# Fitting a nanobody to a PemK/MazF family toxin

How do you cover a greasy surface that has charges along its edge? That is the problem posed by this site on a type II toxin-antitoxin system PemK/MazF family toxin from Alphaproteobacteria. Valine, leucine and phenylalanine side chains lie close to arginines and serines, so a binder has to bury hydrocarbon without stranding polar groups.

The target: MAFDAVTTGSVIGYPYLWRREALAGETAGRKERPVAVAVRLVRPAGDQLILLAITTRQPSGGAGVEIPWPEKQRAGLDVDKRLWIIVSECNFDVVGLSFHLSPSAPLGRFSGSYMKVLREALAQAGGLSLSVSRLE

The starting nanobody: QVQLQESGGGLVQAGGSLRLSCAASGSISNINLMGWYRQAPGKQRELLASISYGGSTNYADSVKDRFTISRDNAKNTVYLQINSLKPEDTAVYYCNSLVIGKNGDPEDYWGQGTQVTVSS

Structure prediction before any mutation:
Amino acid sequence: MAFDAVTTGSVIGYPYLWRREALAGETAGRKERPVAVAVRLVRPAGDQLILLAITTRQPSGGAGVEIPWPEKQRAGLDVDKRLWIIVSECNFDVVGLSFHLSPSAPLGRFSGSYMKVLREALAQAGGLSLSVSRLE
Amino acid sequence: QVQLQESGGGLVQAGGSLRLSCAASGSISNINLMGWYRQAPGKQRELLASISYGGSTNYADSVKDRFTISRDNAKNTVYLQINSLKPEDTAVYYCNSLVIGKNGDPEDYWGQGTQVTVSS
Repeated sequence: MAFDAVTTGSVIGYPYLWRREALAGETAGRKERPVAVAVRLVRPAGDQLILLAITTRQPSGGAGVEIPWPEKQRAGLDVDKRLWIIVSECNFDVVGLSFHLSPSAPLGRFSGSYMKVLREALAQAGGLSLSVSRLE
Repeated sequence: QVQLQESGGGLVQAGGSLRLSCAASGSISNINLMGWYRQAPGKQRELLASISYGGSTNYADSVKDRFTISRDNAKNTVYLQINSLKPEDTAVYYCNSLVIGKNGDPEDYWGQGTQVTVSS
């Protein structure tokens, strides 16, 4: 119910845990940041989420996709900042089991066409292979 | 198209162990995330564990002490070691894979399942 508004393409506030932080033993994420829901997979016992960090720090080539102005507007993001979605890693979470999902409404949504571009970049960069589980 | 084949199920006494295998075949160049689920009679299919291509794992709390997921990327095979089995672990165990296709479309594949039966 509360999380029905969180769909593929949604942008939500989330305590994203960087893979570097997870490998160093951290579990909580240091701060809430905007994240993109790259995929929401329907599951009977709770939908699975693949979450991508949004950042103001320009990544090295191939590790991120810059968000175009119209998509920043659609997503409820600051249009006056350059923003990138990181596609070289992700967080994995499950609706209903998560300790980290907020009941707050999403900030906005990316277009379907941009989401296909984003997921292609995710696949090309191998970010699904470098996921951080948020179930613990 | 991806095909998943589970094996390794069977009848086992409580306290015993089994090693389940899931071999992936077909158009397997982009299998990025694989997982194990189970479904007991009258219950919903539930996530047990998943593993990324890079080896990152997650576990449901109910099994994290007793189950271990691992992956052999050269064989495109994922394993679930299931120890200290209890009668309540009796279920059909399913393998799953997630592939992001060329157009960025997520593709979700399931095996046909392998039965695990734990006698008391």

Numbering runs sequentially along each chain, not by an antibody scheme. All structures and outcomes here are computed, not measured.

At the start, the nanobody's CDR3 loop lies against target Val39, Leu41 and the helix carrying Arg119, while CDR2 follows target Ser129 to Ser133. Each round makes substitutions in the template, the best nanobody so far. A variant that outperforms the template replaces it, and any other is dropped.

## Round 1: CDR3

Arginine in place of Lys102 and serine in place of Gly104 are computed to be strongly unfavorable. In the template, Lys102 only grazes target Glu120, while the backbone of Gly104 hydrogen bonds to target Arg119. The variant has no reliable pose. The loop may need glycine's flexibility, but the two substitutions cannot be separated.

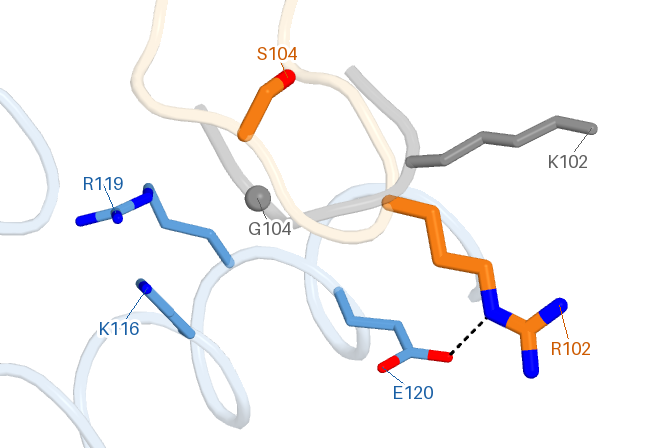
Arginine at 102 and serine at 104 near target Lys116, Arg119 and Glu120, with old side chains gray, new ones orange and target residues blue. Throughout, dashed lines are the polar contacts of just the one model drawn; the text follows the consensus of the predictions, so the two can differ.

## Round 2: CDR2

With arginine in place of Asn58, the modelled interaction gets much weaker. The asparagine rests against target Phe92 and Ser133, whereas the variant cannot be placed with confidence. A long, charged side chain may be a poor match for a spot that a short, neutral amide occupies.

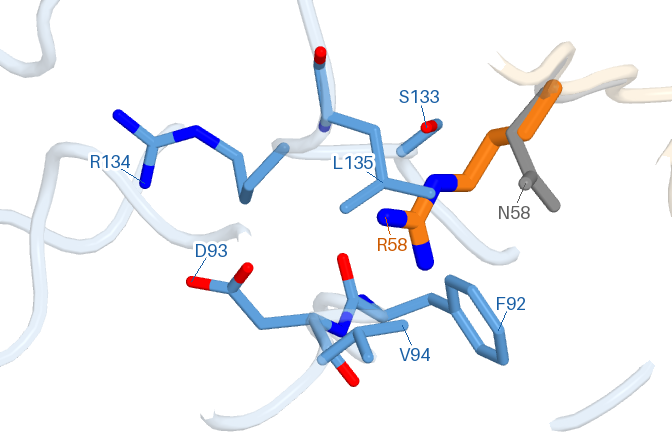
Arginine at 58, laid onto the earlier pose, near target Phe92, Asp93 and Ser133.

## Round 3: CDR1

Asparagine in place of Ile31 outperforms the template in silico. The isoleucine has no steady partner, but the asparagine settles against target Gly126. Contact with target Leu128 passes from the nanobody's Asn32 and Ile100 to its Leu33, and the backbone of its Asn103 gains a hydrogen bond to target Lys116.

A small polar group plausibly suits the exposed backbone of this target loop better than a hydrocarbon does. Asn31 joins the template.

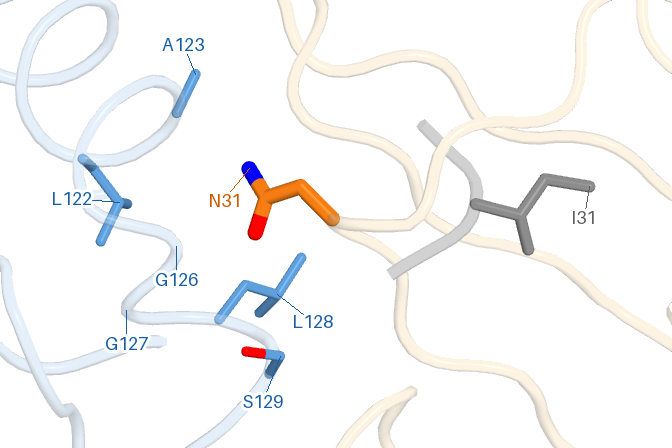
Asparagine at 31 near target Ala123, Gly126 and Leu128, with the old binder laid onto the new pose.

## Round 4: CDR2 and CDR3

Lysine in place of Asn58, leucine in place of Ile100 and isoleucine in place of Pro106 are together expected to hurt. Lys58 gives up a hydrogen bond to target Ser133, though it forms a salt bridge with target Asp93 and reaches Val94 and Leu135. Leu100 trades target Arg119 for Leu122, and Ile106 picks up that arginine. The new contacts look reasonable and do not explain the loss.

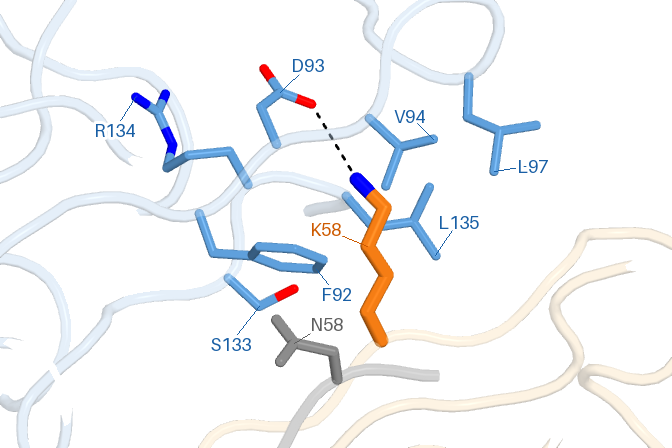
Lysine at 58 near target Phe92, Asp93, Val94 and Leu135.

## Round 5: CDR2 and CDR3

The calculation strongly disfavors isoleucine in place of Ser52, leucine in place of Ser56 and glutamate in place of Asn103. No dependable pose emerges. In the template, Ser52 hydrogen bonds to the backbone of target Ser129, and Ser56 to target Arg19 and the backbone of Ser131. Hydrocarbon side chains cannot make those bonds, a likely cost, although the glutamate may contribute too.

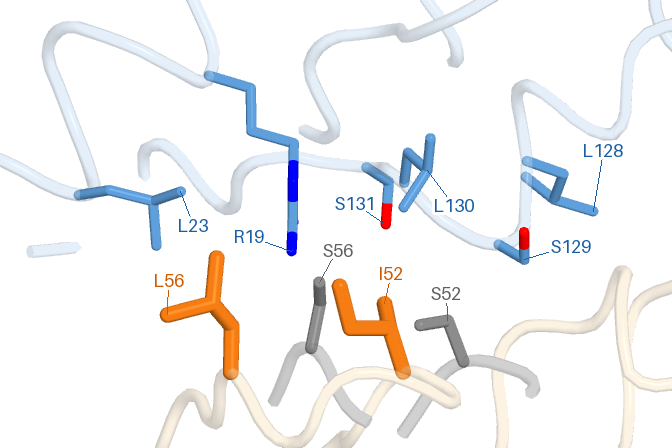
Isoleucine at 52 and leucine at 56 near target Arg19, Ser129 and Ser131.

## Round 6: CDR3

Given tryptophan in place of Ile100 and lysine in place of Asn103, the modelled interaction gets stronger. Ile100 touches target Arg119 and Ala123. The much larger indole keeps both, adds target Ala38, Val39, Leu122 and Leu128, and hydrogen bonds to the backbone of Arg119.

Lys103 loses the backbone bond to target Lys116 and only brushes Glu120, while the nanobody's Tyr37 and Asn96 let go of target Arg43. Fuller coverage of the hydrophobic patch is a plausible source of the gain, though the lysine may share the credit. Both substitutions carry forward.

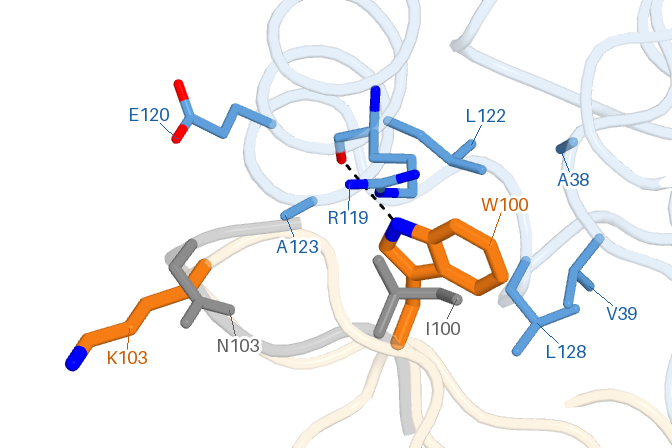
Tryptophan at 100 and lysine at 103 near target Val39, Arg119, Glu120, Leu122 and Leu128.

## Round 7: CDR3

Leucine in place of Trp100 underperforms in silico. It keeps only target Leu122 and Leu128 from the indole's broad footprint, and it cannot make the hydrogen bond. The nanobody's Tyr37 regains target Arg43, and its Asn31 shifts from target Gly126 and Leu128 to the backbone of Ala123. With these neighbors, the smaller side chain seems to leave too much of the patch bare.

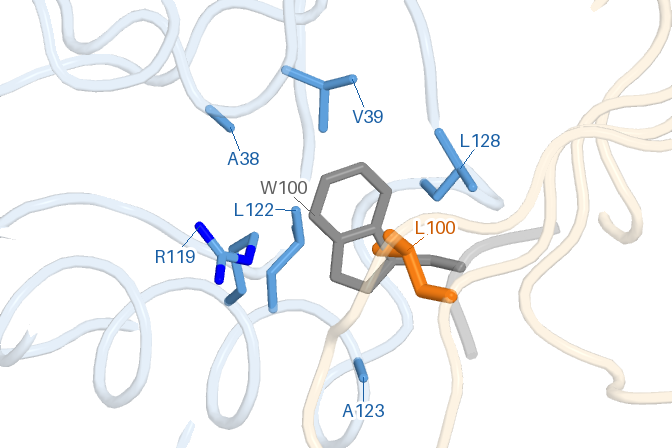
Leucine in place of Trp100 near target Val39, Arg119, Leu122 and Leu128.

## Round 8: CDR3

Phenylalanine in place of Leu98 is computed to be unfavorable. The ring keeps the leucine's contacts with target Leu41 and Leu128 but loses Ile50. The nanobody's Asn31 and Tyr37 rearrange as in round 7. Since Trp100 also leans on target Leu128, two bulky aromatics may be competing for space.

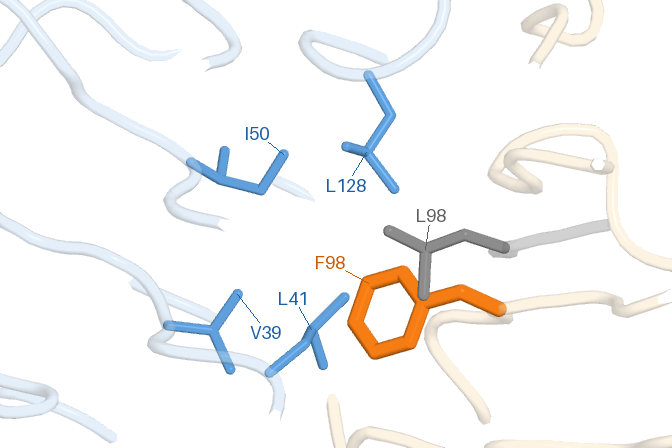
Phenylalanine at 98 near target Val39, Leu41, Ile50 and Leu128.

## Round 9: CDR2 and CDR3

Lysine in place of Asn58, arginine in place of Lys102 and glycine in place of Lys103 make the modelled interaction weaker. The nanobody adopts a different pose. Asn58 hydrogen bonds to target Ser133 and Glu136, whereas Lys58 ends up at the backbone of target Pro44. Positions 102 and 103 touch the target only lightly in either pose. Losing the asparagine's bonds may help unseat the binder, though any of the three could be responsible.

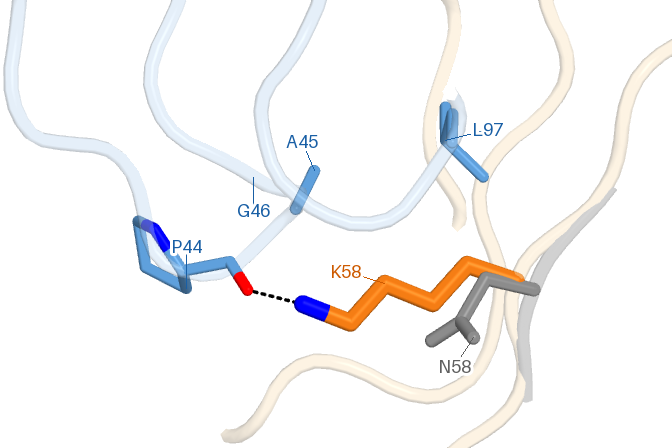
Lysine at 58 near target Pro44, Ala45 and Gly46, with the old binder laid onto the new pose.

## Round 10: CDR2 and CDR3

Phenylalanine in place of Tyr53, along with phenylalanine in place of Trp100, is expected to hurt badly. Without its hydroxyl, residue 53 all but leaves target Ser129. Phe100 covers much of the tryptophan's patch but misses target Ala38, Ala123 and the backbone bond to Arg119. A new salt bridge from the nanobody's Asp105 to that arginine does not rescue the design. Each substitution removes a polar group from an aromatic residue, and either could matter.

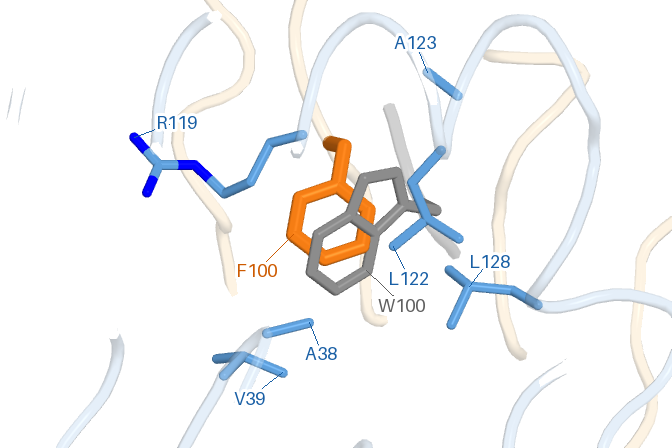
Phenylalanine at 100 near target Val39, Arg119, Leu122 and Leu128.

## Round 11: CDR3

Leucine in place of Gly104 is disfavored by the calculation. The backbone hydrogen bond to target Arg119 disappears and the pose changes. The leucine now lies on target Ala38, Val39, Ile50, Arg119, Leu122 and Leu128, largely the patch that Trp100 covers in the template. Together with round 1, this suggests that a side chain at 104 disturbs how the loop sits.

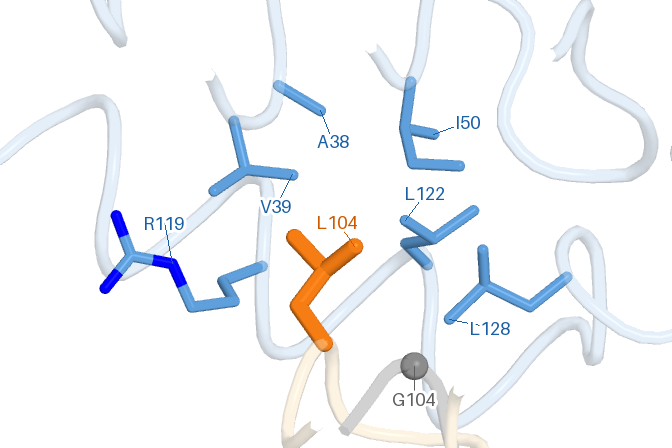
Leucine at 104 near target Val39, Arg119, Leu122 and Leu128, with the old binder laid onto the new pose.

## Round 12: CDR1 and CDR3

A variant with isoleucine in place of Leu33, arginine in place of Lys102 and glycine in place of Lys103 underperforms in silico. Ile33 keeps target Phe92 and Leu128 and adds Ser131, while 102 and 103 stay peripheral. In the framework, Gln44 stops resting on target Pro44, and Leu47 leaves target Phe92. Those losses may account for the result, but they cannot be traced to one substitution.

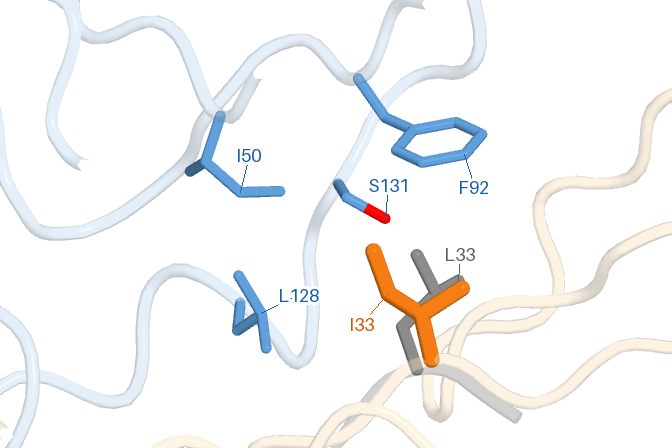
Isoleucine at 33 near target Phe92, Leu128 and Ser131.

## Round 13: CDR3

Phenylalanine in place of Leu98, leucine in place of Trp100 and leucine in place of Gly101 make the modelled interaction much stronger. Phe98 now lies on target Val39 and Leu41, leaving Ile50 and Leu128, while Leu100 takes target Leu122 and Leu128. Leu101 only skims target Glu120 and Ala123. The nanobody's Asn31 moves onto target Ala123, bonding to its backbone, and its Tyr37 bonds to target Arg43 again.

Phe98 and Leu100 each lose when tried alone. One reading is that shrinking residue 100 makes room for the ring at 98, so that the pair divides the patch. Leu101 might also shape the loop, since it restricts the backbone more than glycine does. All three enter the template.

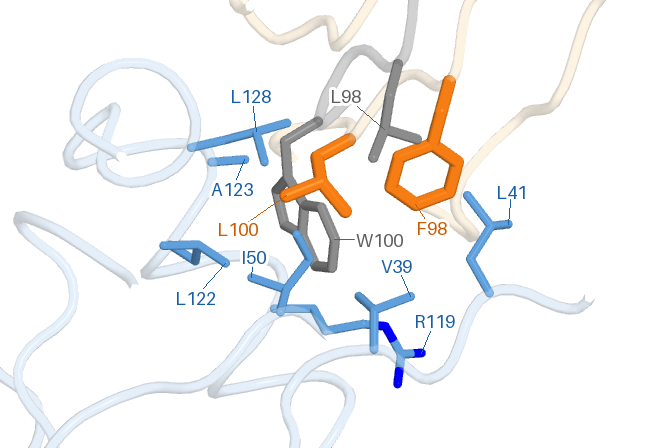
Phenylalanine at 98 and leucine at 100 near target Val39, Leu41, Leu122 and Leu128.

## Round 14: CDR3

Glutamine in place of Asn96 and glycine in place of Leu101 are computed to be unfavorable. Asn96 hydrogen bonds to target Arg43, but the same amide on a longer arm hardly meets it. Gly101 loses a faint contact with target Glu120. The cost could come from the missing bond, a looser loop or both.

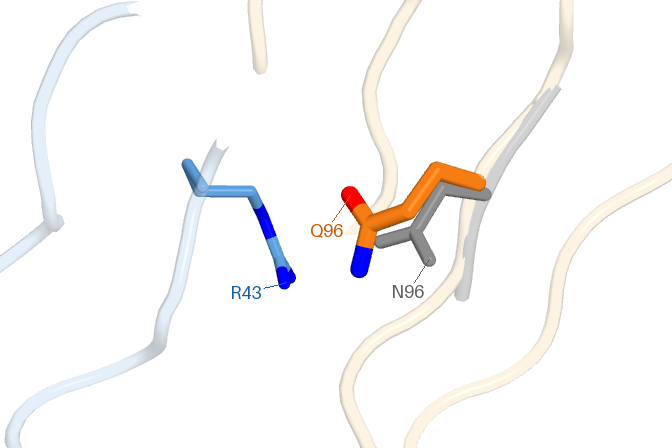
Glutamine at 96 beside target Arg43.

## Round 15: CDR3

Asparagine in place of Lys102 is strongly disfavored by the calculation. In this template the lysine lies along target Ala123 and Gln124, which the shorter asparagine only grazes. Lysine's hydrocarbon stem probably supplies useful packing, and its charge may suit nearby target Glu120. Length and charge may not be the whole story, since arginine here appears only in losing combinations, on earlier templates.

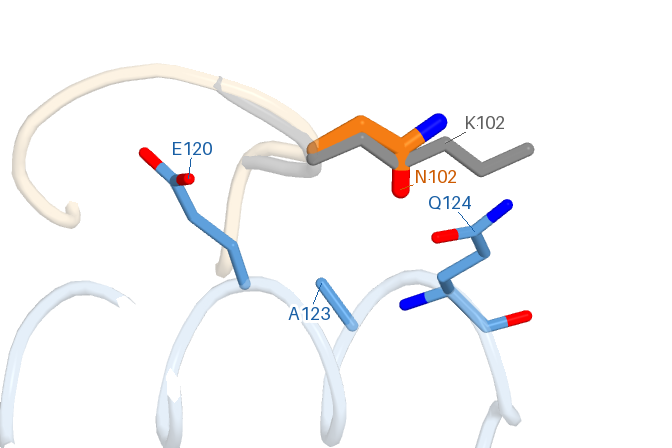
Asparagine at 102 near target Glu120, Ala123 and Gln124.

## Round 16: all three CDRs

Histidine in place of Asn31, threonine in place of Ser56 and alanine in place of Phe98 fall far short of the template in silico. The variant has no trustworthy pose. Asn31 and Ser56 both hydrogen bond to target backbone in the template, and bulkier replacements may not fit. Alanine is also too small to cover target Val39 and Leu41 as the ring does. Any of these could contribute.

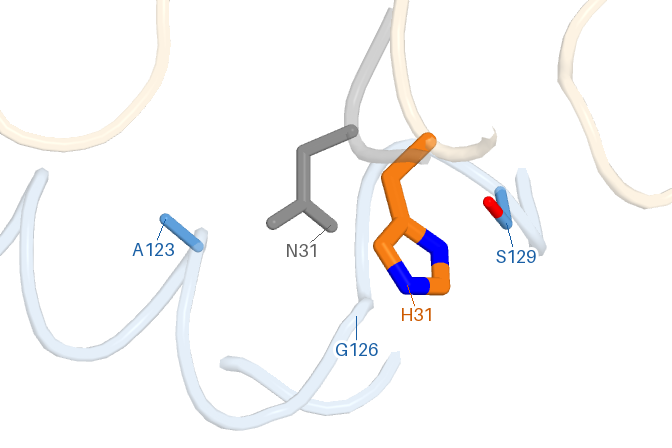
Histidine at 31, laid onto the earlier pose, near target Ala123, Gly126 and Ser129.

## Round 17: CDR2 and CDR3

Serine in place of Gly54, glutamine in place of Asn58 and alanine in place of Phe98 are expected to hurt severely. Again the binding geometry is uncertain. In the template, Gly54 sits just off target Ser129, and Asn58 touches target Phe92 while bonding to Ser133. Alanine at 98 is shared with round 16, which makes lost hydrophobic cover a suspect without isolating it.

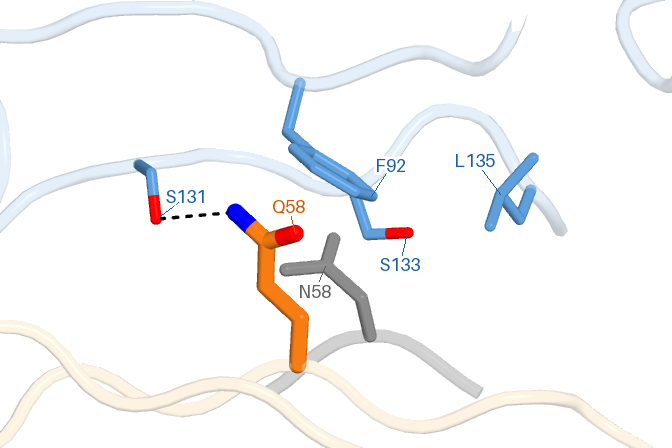
Glutamine at 58 near target Phe92, Ser131 and Ser133.

## What this target wants from a binder

The best design comes from round 13: QVQLQESGGGLVQAGGSLRLSCAASGSISNNNLMGWYRQAPGKQRELLASISYGGSTNYADSVKDRFTISRDNAKNTVYLQINSLKPEDTAVYYCNSFVLLKKGDPEDYWGQGTQVTVSS

It differs from the start at Asn31, Phe98, Leu100, Leu101 and Lys103. Its modelled interaction is much stronger than the starting nanobody's, and the interface is predicted with confidence.

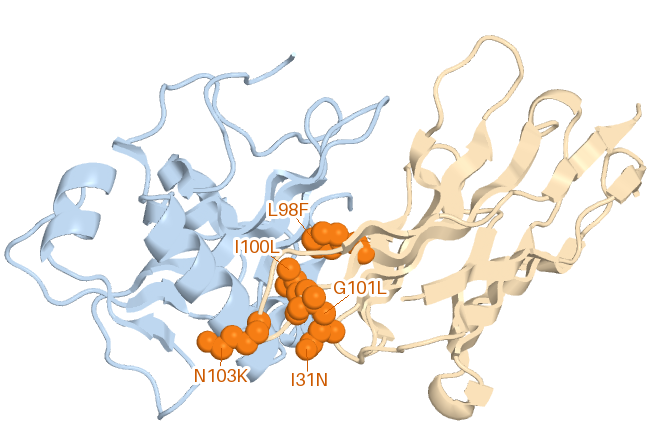
The final complex, with the target pale blue, the binder pale orange and side chains that differ from the start as orange spheres.

The predictions favor hydrophobic CDR3 side chains sized as a set: Phe98 on target Val39 and Leu41, and Leu100 on target Leu122 and Leu128, accompanied by Leu101. Along the target helix, they favor Lys102 against Ala123 and Gln124. The best design also pairs Lys103 and the backbone of Gly104 with target Glu120.

Around this patch, the calculation prefers small polar residues. The binder's Asn31, Ser52 and Ser56 bond to target backbone, and its Asn58 bonds to target Ser133. Target Arg43 is met by the binder's Tyr37, Asn96, Asp108 and Trp110, and target Phe92 by its Leu33 and Leu47.

The clearest things to avoid, as predicted from single substitutions, are arginine at 58, leucine at 104, asparagine at 102, and phenylalanine at 98 alongside Trp100. Combined substitutions also argue, less directly, against greasy replacements for the CDR2 serines, lysine or glutamine at 58, and alanine at 98.